The target is guanylate kinase from Bacteria candidate phyla.

Target sequence: MSNRGFLLILSSPSGGGKTTLCKMILENIKDTVYSISATTRERRSGEVDGKDYFFLTEDEFLKKEKEGFFAETAIVHGKRYGTPKSFLEDMVKKGKIVVMDIDVVGAMNIIKKYPNSVSIFIMPPSFQELENRLKRRSRDKDDDIKIRLENAKKEIEFSKHFKYTVINENLKDAFQKIKEIIENEKRRI

Starting minibinder: MRGRSGFSDPEAYRQLSEADLRKQYREFLREYRKGNEPLAPYILFKLGVLKRIYRKKQAERRAQ

Co-folded model of the target and the binder:
């Protein structure tokens, strides 16, 4: 019987394929649970409260923040996001692997607060492939694509602060490497 | 399930009011002041992007 689980932090530059890998982990790896973030942005079509996010009003969010409810918070594009703290800590105590699909700023703050976390940066195989993926997902003007690419390059610089880097050229191979990381970390605890 | 993609969408910033852009700028300053050193160059980059968008929006308002 394992004593404790761990936090599993996934980050990637935009276009890195993180969301698909996150789903594969949750569907295929035992004892994994998802850390649902809270947000003040409006729910979009197809999103489910309590599944995709906990959708809060600004006042509800601020009250919970003052009460110490969140492990980390951020404002992204004018909307608030936060990670509920008790879920992380309770699930780790229960031997669960808590999958956190969060941005680089949130990730760096969680790594600082929880130094025993397992952090994986999902890397594209090249800058050209990063650019291609950004163009496929966007109908934006060329100037916006340049800004997105520059931002992604800055985010890639954080890979050296993550415990692991996984190159996502082939989805099945990337997932297999993540699975091996998880198995190795389970043996160390 | 949707992950948090971070701060990479310039159009999302352009859709913010001047007041909300100032709020976002203050939040990045708060993040900078936490002293998580690896984040500092990234935060400074984002502050520069926000400042440019804010000044352009301000100029457009004053011209109208």
């Amino acid at each position: 019987m394992s004593n404790r689980g761990f936090l599993l932090i996934l980050s990637s530059p935009s276009g890195g394929g993180k969301t698909t890998l996150c789903k594969m982990i949750l569907e295929n790896i035992k004892d994994t649970v998802y850390s649902i973030s809270a947000t003040t942005r409006e729910r979009r079509s197809g999103e489910v409260d309590g599944k995709d996010y906990f959708f809060l009003t600004e006042d509800e969010f601020l009250k919970k923040e003052k009460e110490g409810f969140f492990a980390e918070t951020a404002i992204v594009h004018g909307k608030r996001y936060g990670t509920p703290k008790s879920f992380l800590e309770d699930m780790v105590k229960k031997g669960k692997i808590v999958v956190m699909d969060i941005d680089v700023v949130g990730a760096m703050n969680i790594i600082k607060k929880y130094p025993n976390s397992v952090s994986i940066f999902i890397m594209p195989p090249s800058f050209q492939e990063l650019e291609n993926r950004l163009k496929r997902r966007s109908r934006d003007k060329d100037d916006d694509i340049k800004i997105r690419l520059e931002n992604a390059k800055k985010e890639i610089e954080f890979s050296k602060h993550f415990k692991y880097t996984v190159i996502n050229e082939n989805l099945k191979d990337a997932f297999q490497k993540i699975k091996e990381i998880i198995e190795n970390e389970k043996r160390r605890i | 399930m949707r992950g948090r993609s971070g701060f990479s969408d310039p159009e999302a910033y352009r859709q913010l009011s001047e007041a909300d852009l100032r709020k976002q700028y203050r939040e990045f300053l708060r993040e900078y002041r936490k002293g998580n050193e690896p984040l500092a160059p990234y935060i400074l980059f984002k502050l520069g992007v926000l400042k440019r968008i804010y000044r352009k929006k301000q100029a457009e308002r004053r011209a109208q």

All structures and effects on binding described here are a model's predictions, and none has been measured.

## Candidate 1: M1T

Would M1T likely compromise the binder's hold on the target? Unlikely; the predicted hold stays about the same. At the start of the binder's opening loop, methionine rests against target K23 and Y34, and its backbone hydrogen-bonds to target D52. Threonine keeps only Y34 but adds a hydrogen bond to it, which may offset the losses. The parent sequence keeps M1.

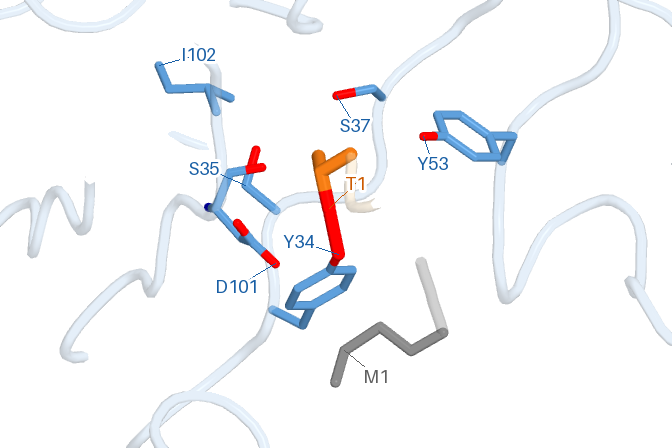
M1T near target Y34 and Y53, with the old side chain in gray (old binder laid onto the new pose), the new one in orange and target residues in blue. These views use one predicted model apiece and draw its polar contacts as dashes; only those that persist from model to model count as bonds in the text.

## Candidate 2: K23L

How would you characterise the impact of K23L on the bound state? The modelled bound state is stabilised. In binder helix 2, lysine forms a salt bridge with target E58 and touches target I75, but also sits near the positive charge of target R80. Leucine keeps the I75 contact and gives up both charge interactions. A nonpolar neighbour for I75 and relief from repulsion appear to outweigh the lost bridge. K23L enters the parent sequence.

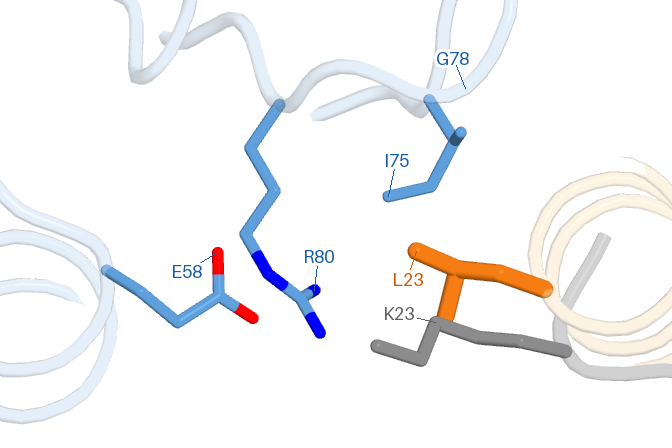
K23L with target E58, I75 and R80.

## Candidate 3: L16M

What verdict would you give L16M for binding the target? Neutral; predicted binding is flat. Binder position 16, in the loop between helices 1 and 2, lies against target H77 as either leucine or methionine. These similarly sized nonpolar side chains seem interchangeable here, and L16 stays.

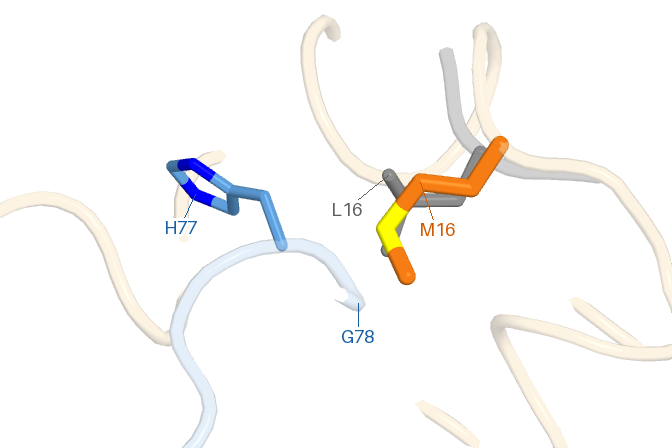
L16M beside target H77 and G78.

## Candidate 4: Y42H

Would Y42H weaken the binder's grip? Yes, the prediction is a weaker grip. From binder helix 3, tyrosine reaches target V104, V105, K154, E155 and F158, and hydrogen-bonds to E155. Histidine touches only E155 and F158 and loses the hydrogen bond. The smaller, more polar ring probably cannot fill this partly hydrophobic site between target helices. Y42 is retained.

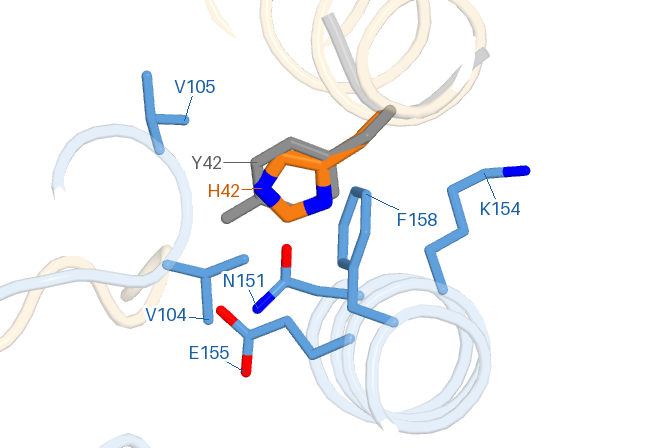
Y42H among target V104, V105, K154, E155 and F158.

## Candidate 5: S5A

How does S5A affect the bound state? The computed bound state is about as stable as before. Serine in the binder's opening loop hydrogen-bonds to target K18, whereas alanine has no hydroxyl and only grazes target V76 and H77. That hydrogen bond therefore seems dispensable. The parent sequence is unchanged.

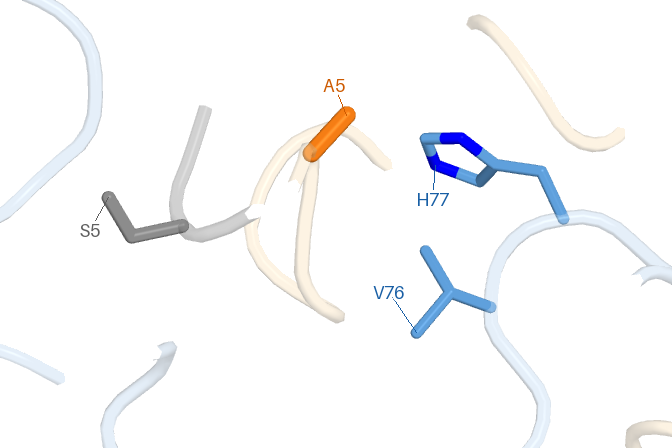
S5A near target V76 and H77, with the old binder laid onto the new pose.

## Candidate 6: K56R

What is the verdict on K56R? Neutral; expected binding holds level. Neither lysine nor arginine at this position in binder helix 3 makes lasting contact with the target. Swapping one positive side chain for another plausibly matters little in such a place, and K56 stays.

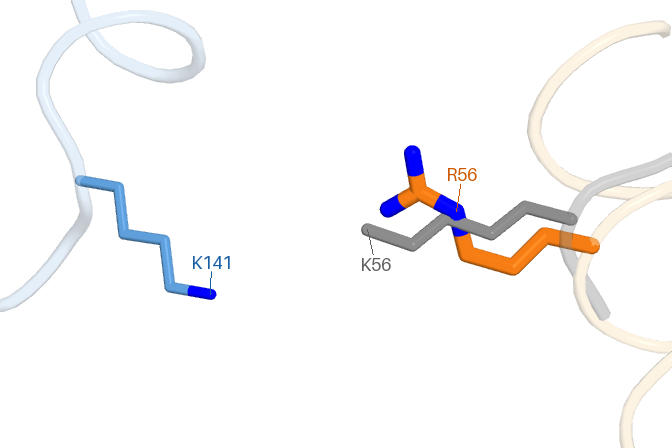
K56R shown with target K141.

## Candidate 7: D9N

Is D9N likely to compromise the hold? Probably not; the modelled hold is much the same. Aspartate, just before binder helix 1, forms a salt bridge with target R148. Asparagine still lies against R148 but lacks the charge for a bridge. Either the bridge contributes little, or accompanying shifts compensate, such as a new backbone hydrogen bond from binder R4 to target K18. D9 is kept.

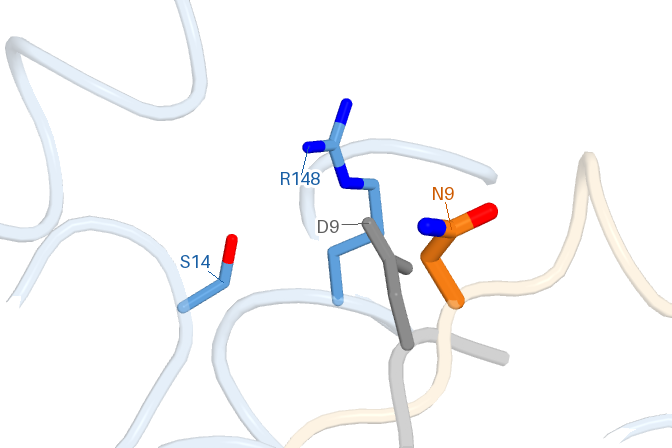
D9N beside target S14 and R148.

## Candidate 8: R2M

How would you describe the effect of R2M on the complex? Its predicted stability is essentially unaltered. Binder R2, in the opening loop, hydrogen-bonds to target Y53 through its backbone. With methionine that bond disappears, leaving only faint contact with target T19, Y34, Y53 and D101. This end of the binder appears to tolerate a looser fit. R2 remains.

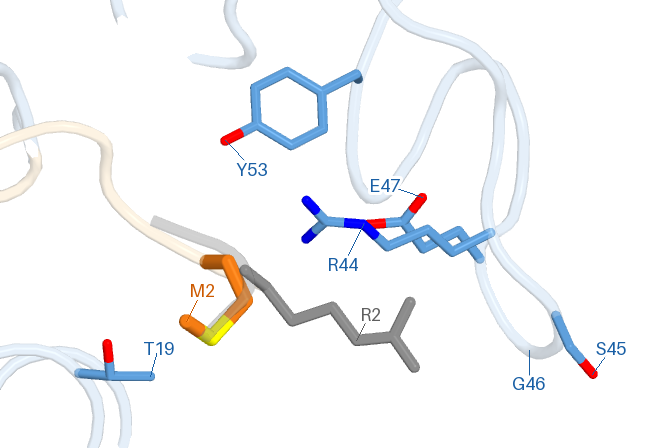
R2M near target T19, E47 and Y53.

## Candidate 9: A12P

What verdict would you give A12P? Unfavourable; predicted binding goes down. Alanine and proline both touch target H77 from binder helix 1, so the direct contact does not explain the result. Proline lacks a backbone NH and restricts backbone geometry, so it may strain this short helix. Consistent with a small shift, binder P10 and E11 lose contact with target N151 and D144 respectively, although that also happens in neutral candidates. A12 is retained.

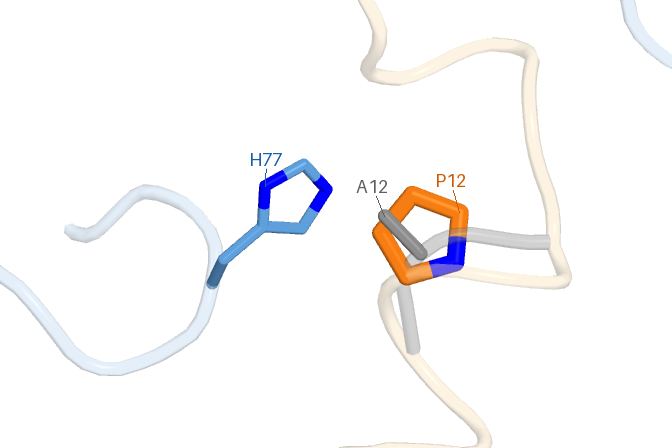
A12P beside target H77.

## Candidate 10: D20E

Would D20E loosen the binder's hold? Unlikely; the computed hold stays about the same. Aspartate in binder helix 2 only brushes target G78, while the longer glutamate reaches target K79 and forms a salt bridge. Charged groups give up favourable contact with water when they pair, which may be why the new bridge brings no clear gain. D20 stays.

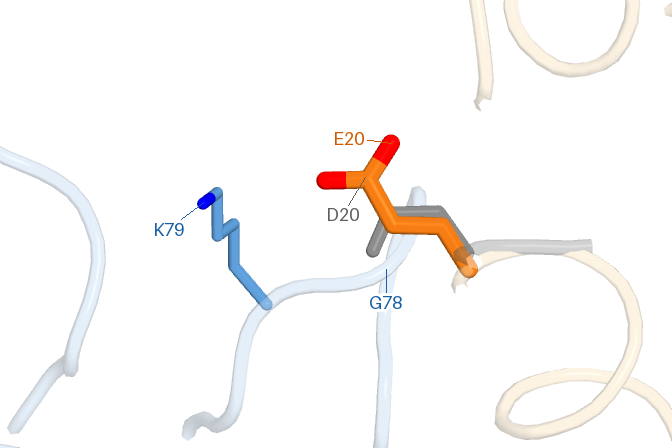
D20E with target G78 and K79.

## Candidate 11: E31R

How would you characterise the impact of E31R on the bound state? The bound state is predicted to be destabilised. Glutamate in binder helix 2 rests against target V105 and hydrogen-bonds to target N109. With arginine, the binder's placement becomes too uncertain for new contacts to be read. A longer side chain of opposite charge may fit this spot poorly, but the cause remains a guess. The parent sequence keeps E31.

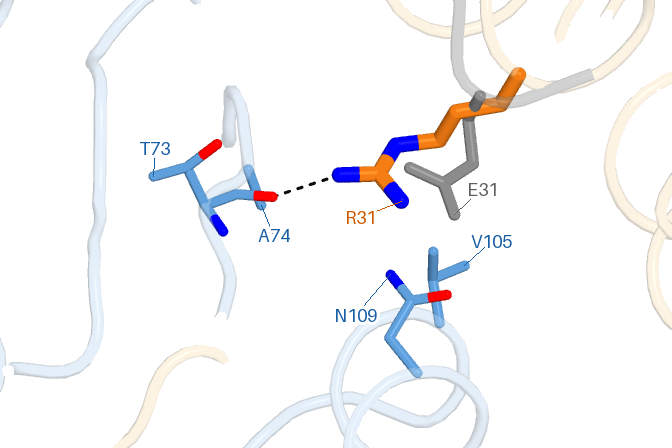
E31R shown with target V105 and N109.

## Candidate 12: R4Y

How would you judge R4Y for binding? Neutral; modelled binding is flat. Arginine in the binder's opening loop forms salt bridges with target E72 and D103 and lies against target Y81 and I102. Tyrosine loses the bridges but hydrogen-bonds to E72 and keeps the Y81 and I102 contacts. A large side chain with a hydrogen-bonding tip seems sufficient, even without a charge. R4 remains.

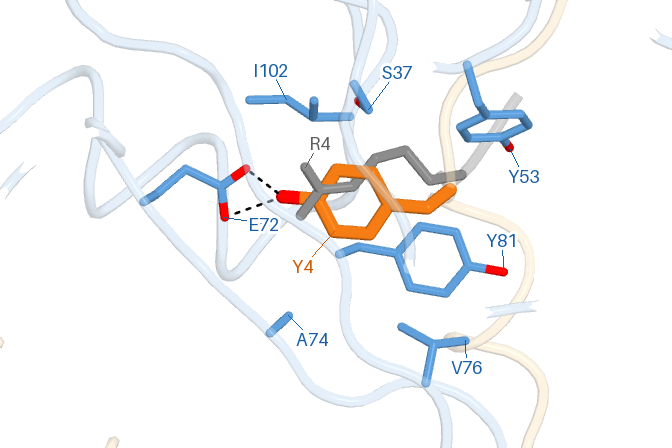
R4Y among target E72, Y81 and I102.

## Candidate 13: E27S

Would E27S likely compromise the hold on the target? Unlikely; the expected hold hardly changes. Glutamate in binder helix 2 touches target I75, and the much smaller serine does too. The acidic group has no charged partner on the target, so removing it apparently costs little. The edit is not carried forward.

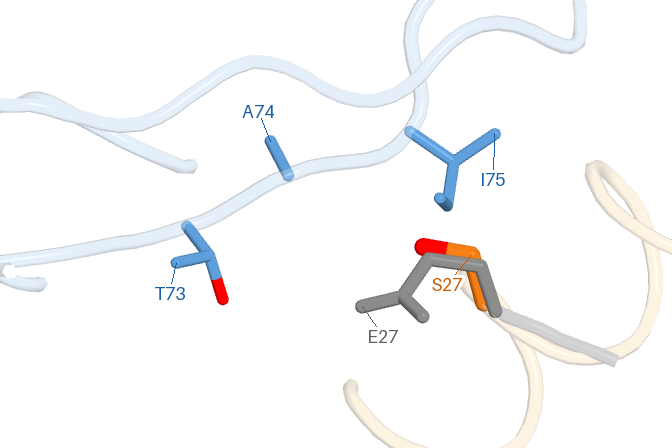
E27S beside target T73, A74 and I75.

## Candidate 14: S5D

What does S5D do to the bound state? It leaves the predicted stability about the same. Aspartate turns the hydrogen bond between binder position 5 and target K18 into a salt bridge. Serine, alanine and aspartate all fare alike, which suggests that engaging K18 from this loop position is worth little. S5 stays.

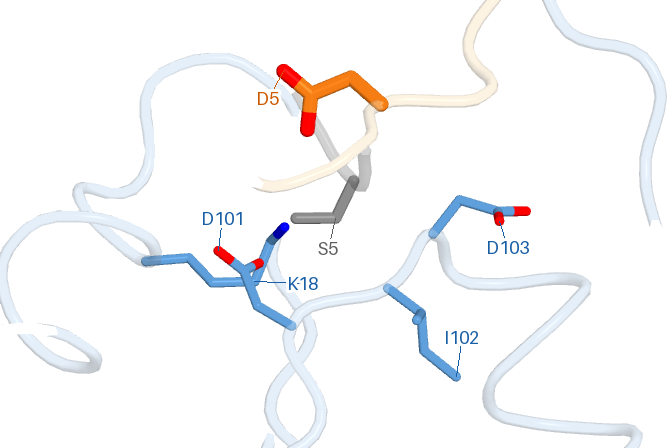
S5D with target K18, D101 and D103.

## Candidate 15: E27F

What verdict would you give E27F for binding the target? Favourable; predicted binding goes up. Where the binder's glutamate touches only target I75, phenylalanine spreads across target A74, I75 and V105. Since serine here is neutral, removing the charge is unlikely to be enough. The gain more probably comes from covering a nonpolar patch with a broad hydrophobic ring. E27F joins K23L in the parent sequence.

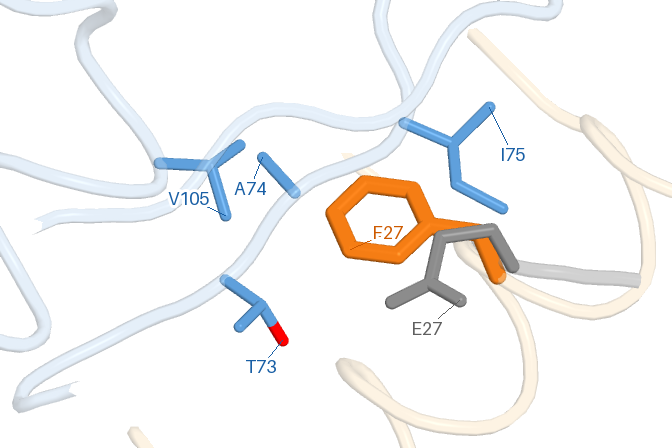
E27F against target A74, I75 and V105.

## Candidate 16: V49L

Would V49L weaken the hold? Probably not; the modelled hold is about equal. Valine in binder helix 3 meets target I147, and the larger leucine finds no further partner. Either seems adequate for this small hydrophobic contact, and V49 is kept.

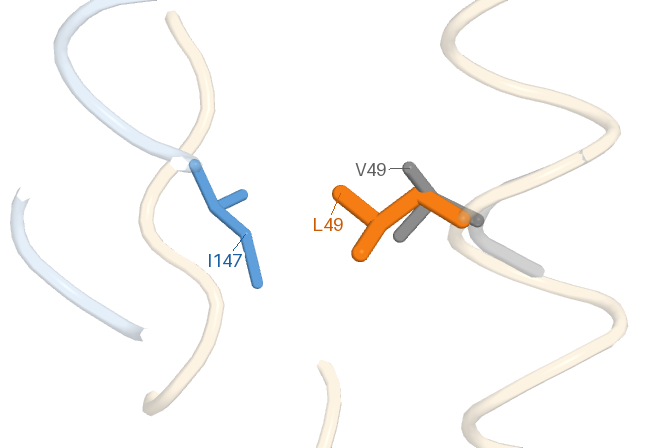
V49L beside target I147.

## Candidate 17: K46Q

How would you characterise the impact of K46Q on the bound state? The computed bound state is stabilised. Lysine and glutamine both hydrogen-bond from binder helix 3 to target N151. Elsewhere, binder R14 moves close to target K141, which has the same charge, so the contacts do not explain the gain. One possibility is that a neutral amide is easier than a charged lysine to shield from water at the interface. K46Q enters the parent sequence.

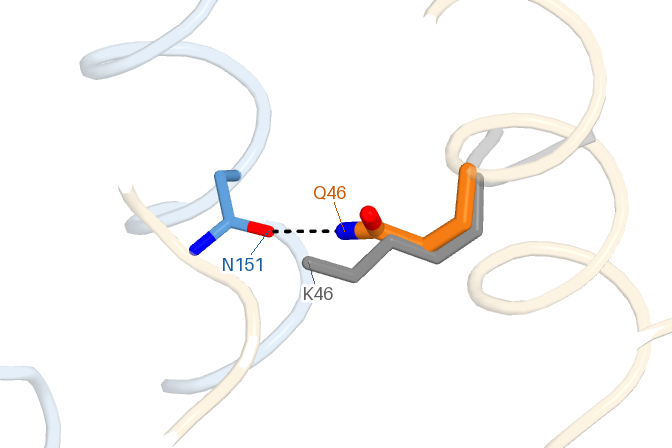
K46Q beside target N151.

## What this target wants from a binder

The best design carries K23L/E27F/K46Q. It is predicted to bind far better than the starting minibinder, and its modelled interface is confident.

Final sequence: MRGRSGFSDPEAYRQLSEADLRLQYRFFLREYRKGNEPLAPYILFQLGVLKRIYRKKQAERRAQ

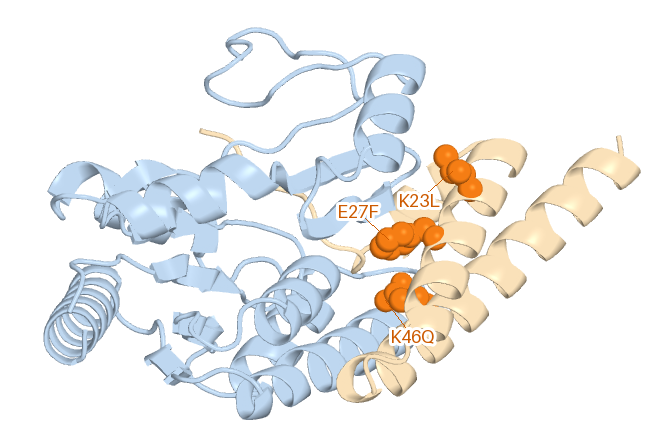
The whole final complex, with the target in pale blue, the binder in pale orange and the side chains changed by K23L/E27F/K46Q as orange spheres.

The predictions favour hydrophobic cover for the target strand around A74 and I75, supplied by leucine at binder position 23 and phenylalanine at 27. On the same helix, binder Q24 hydrogen-bonds to the target backbone at I75, H77 and G78, though no candidate tests it. Binder position 31 does better with glutamate, which hydrogen-bonds to target N109, than with arginine.

Along binder helix 3, the predictions favour tyrosine at 42, reaching target V104, V105 and F158 while hydrogen-bonding to E155, and neutral glutamine at 46 facing target N151. Valine or leucine serves at binder position 49. Binder P38, L39 and F45 extend this contact surface but are also untested.

The binder's opening loop is more forgiving, with the edits at positions 1, 2, 4, 5 and 9 all predicted to be about neutral. New salt bridges to target K18 or K79 bring no clear benefit. The predictions argue against histidine at binder position 42, proline at 12, arginine at 31, and lysine at 23, where it sits close to target R80.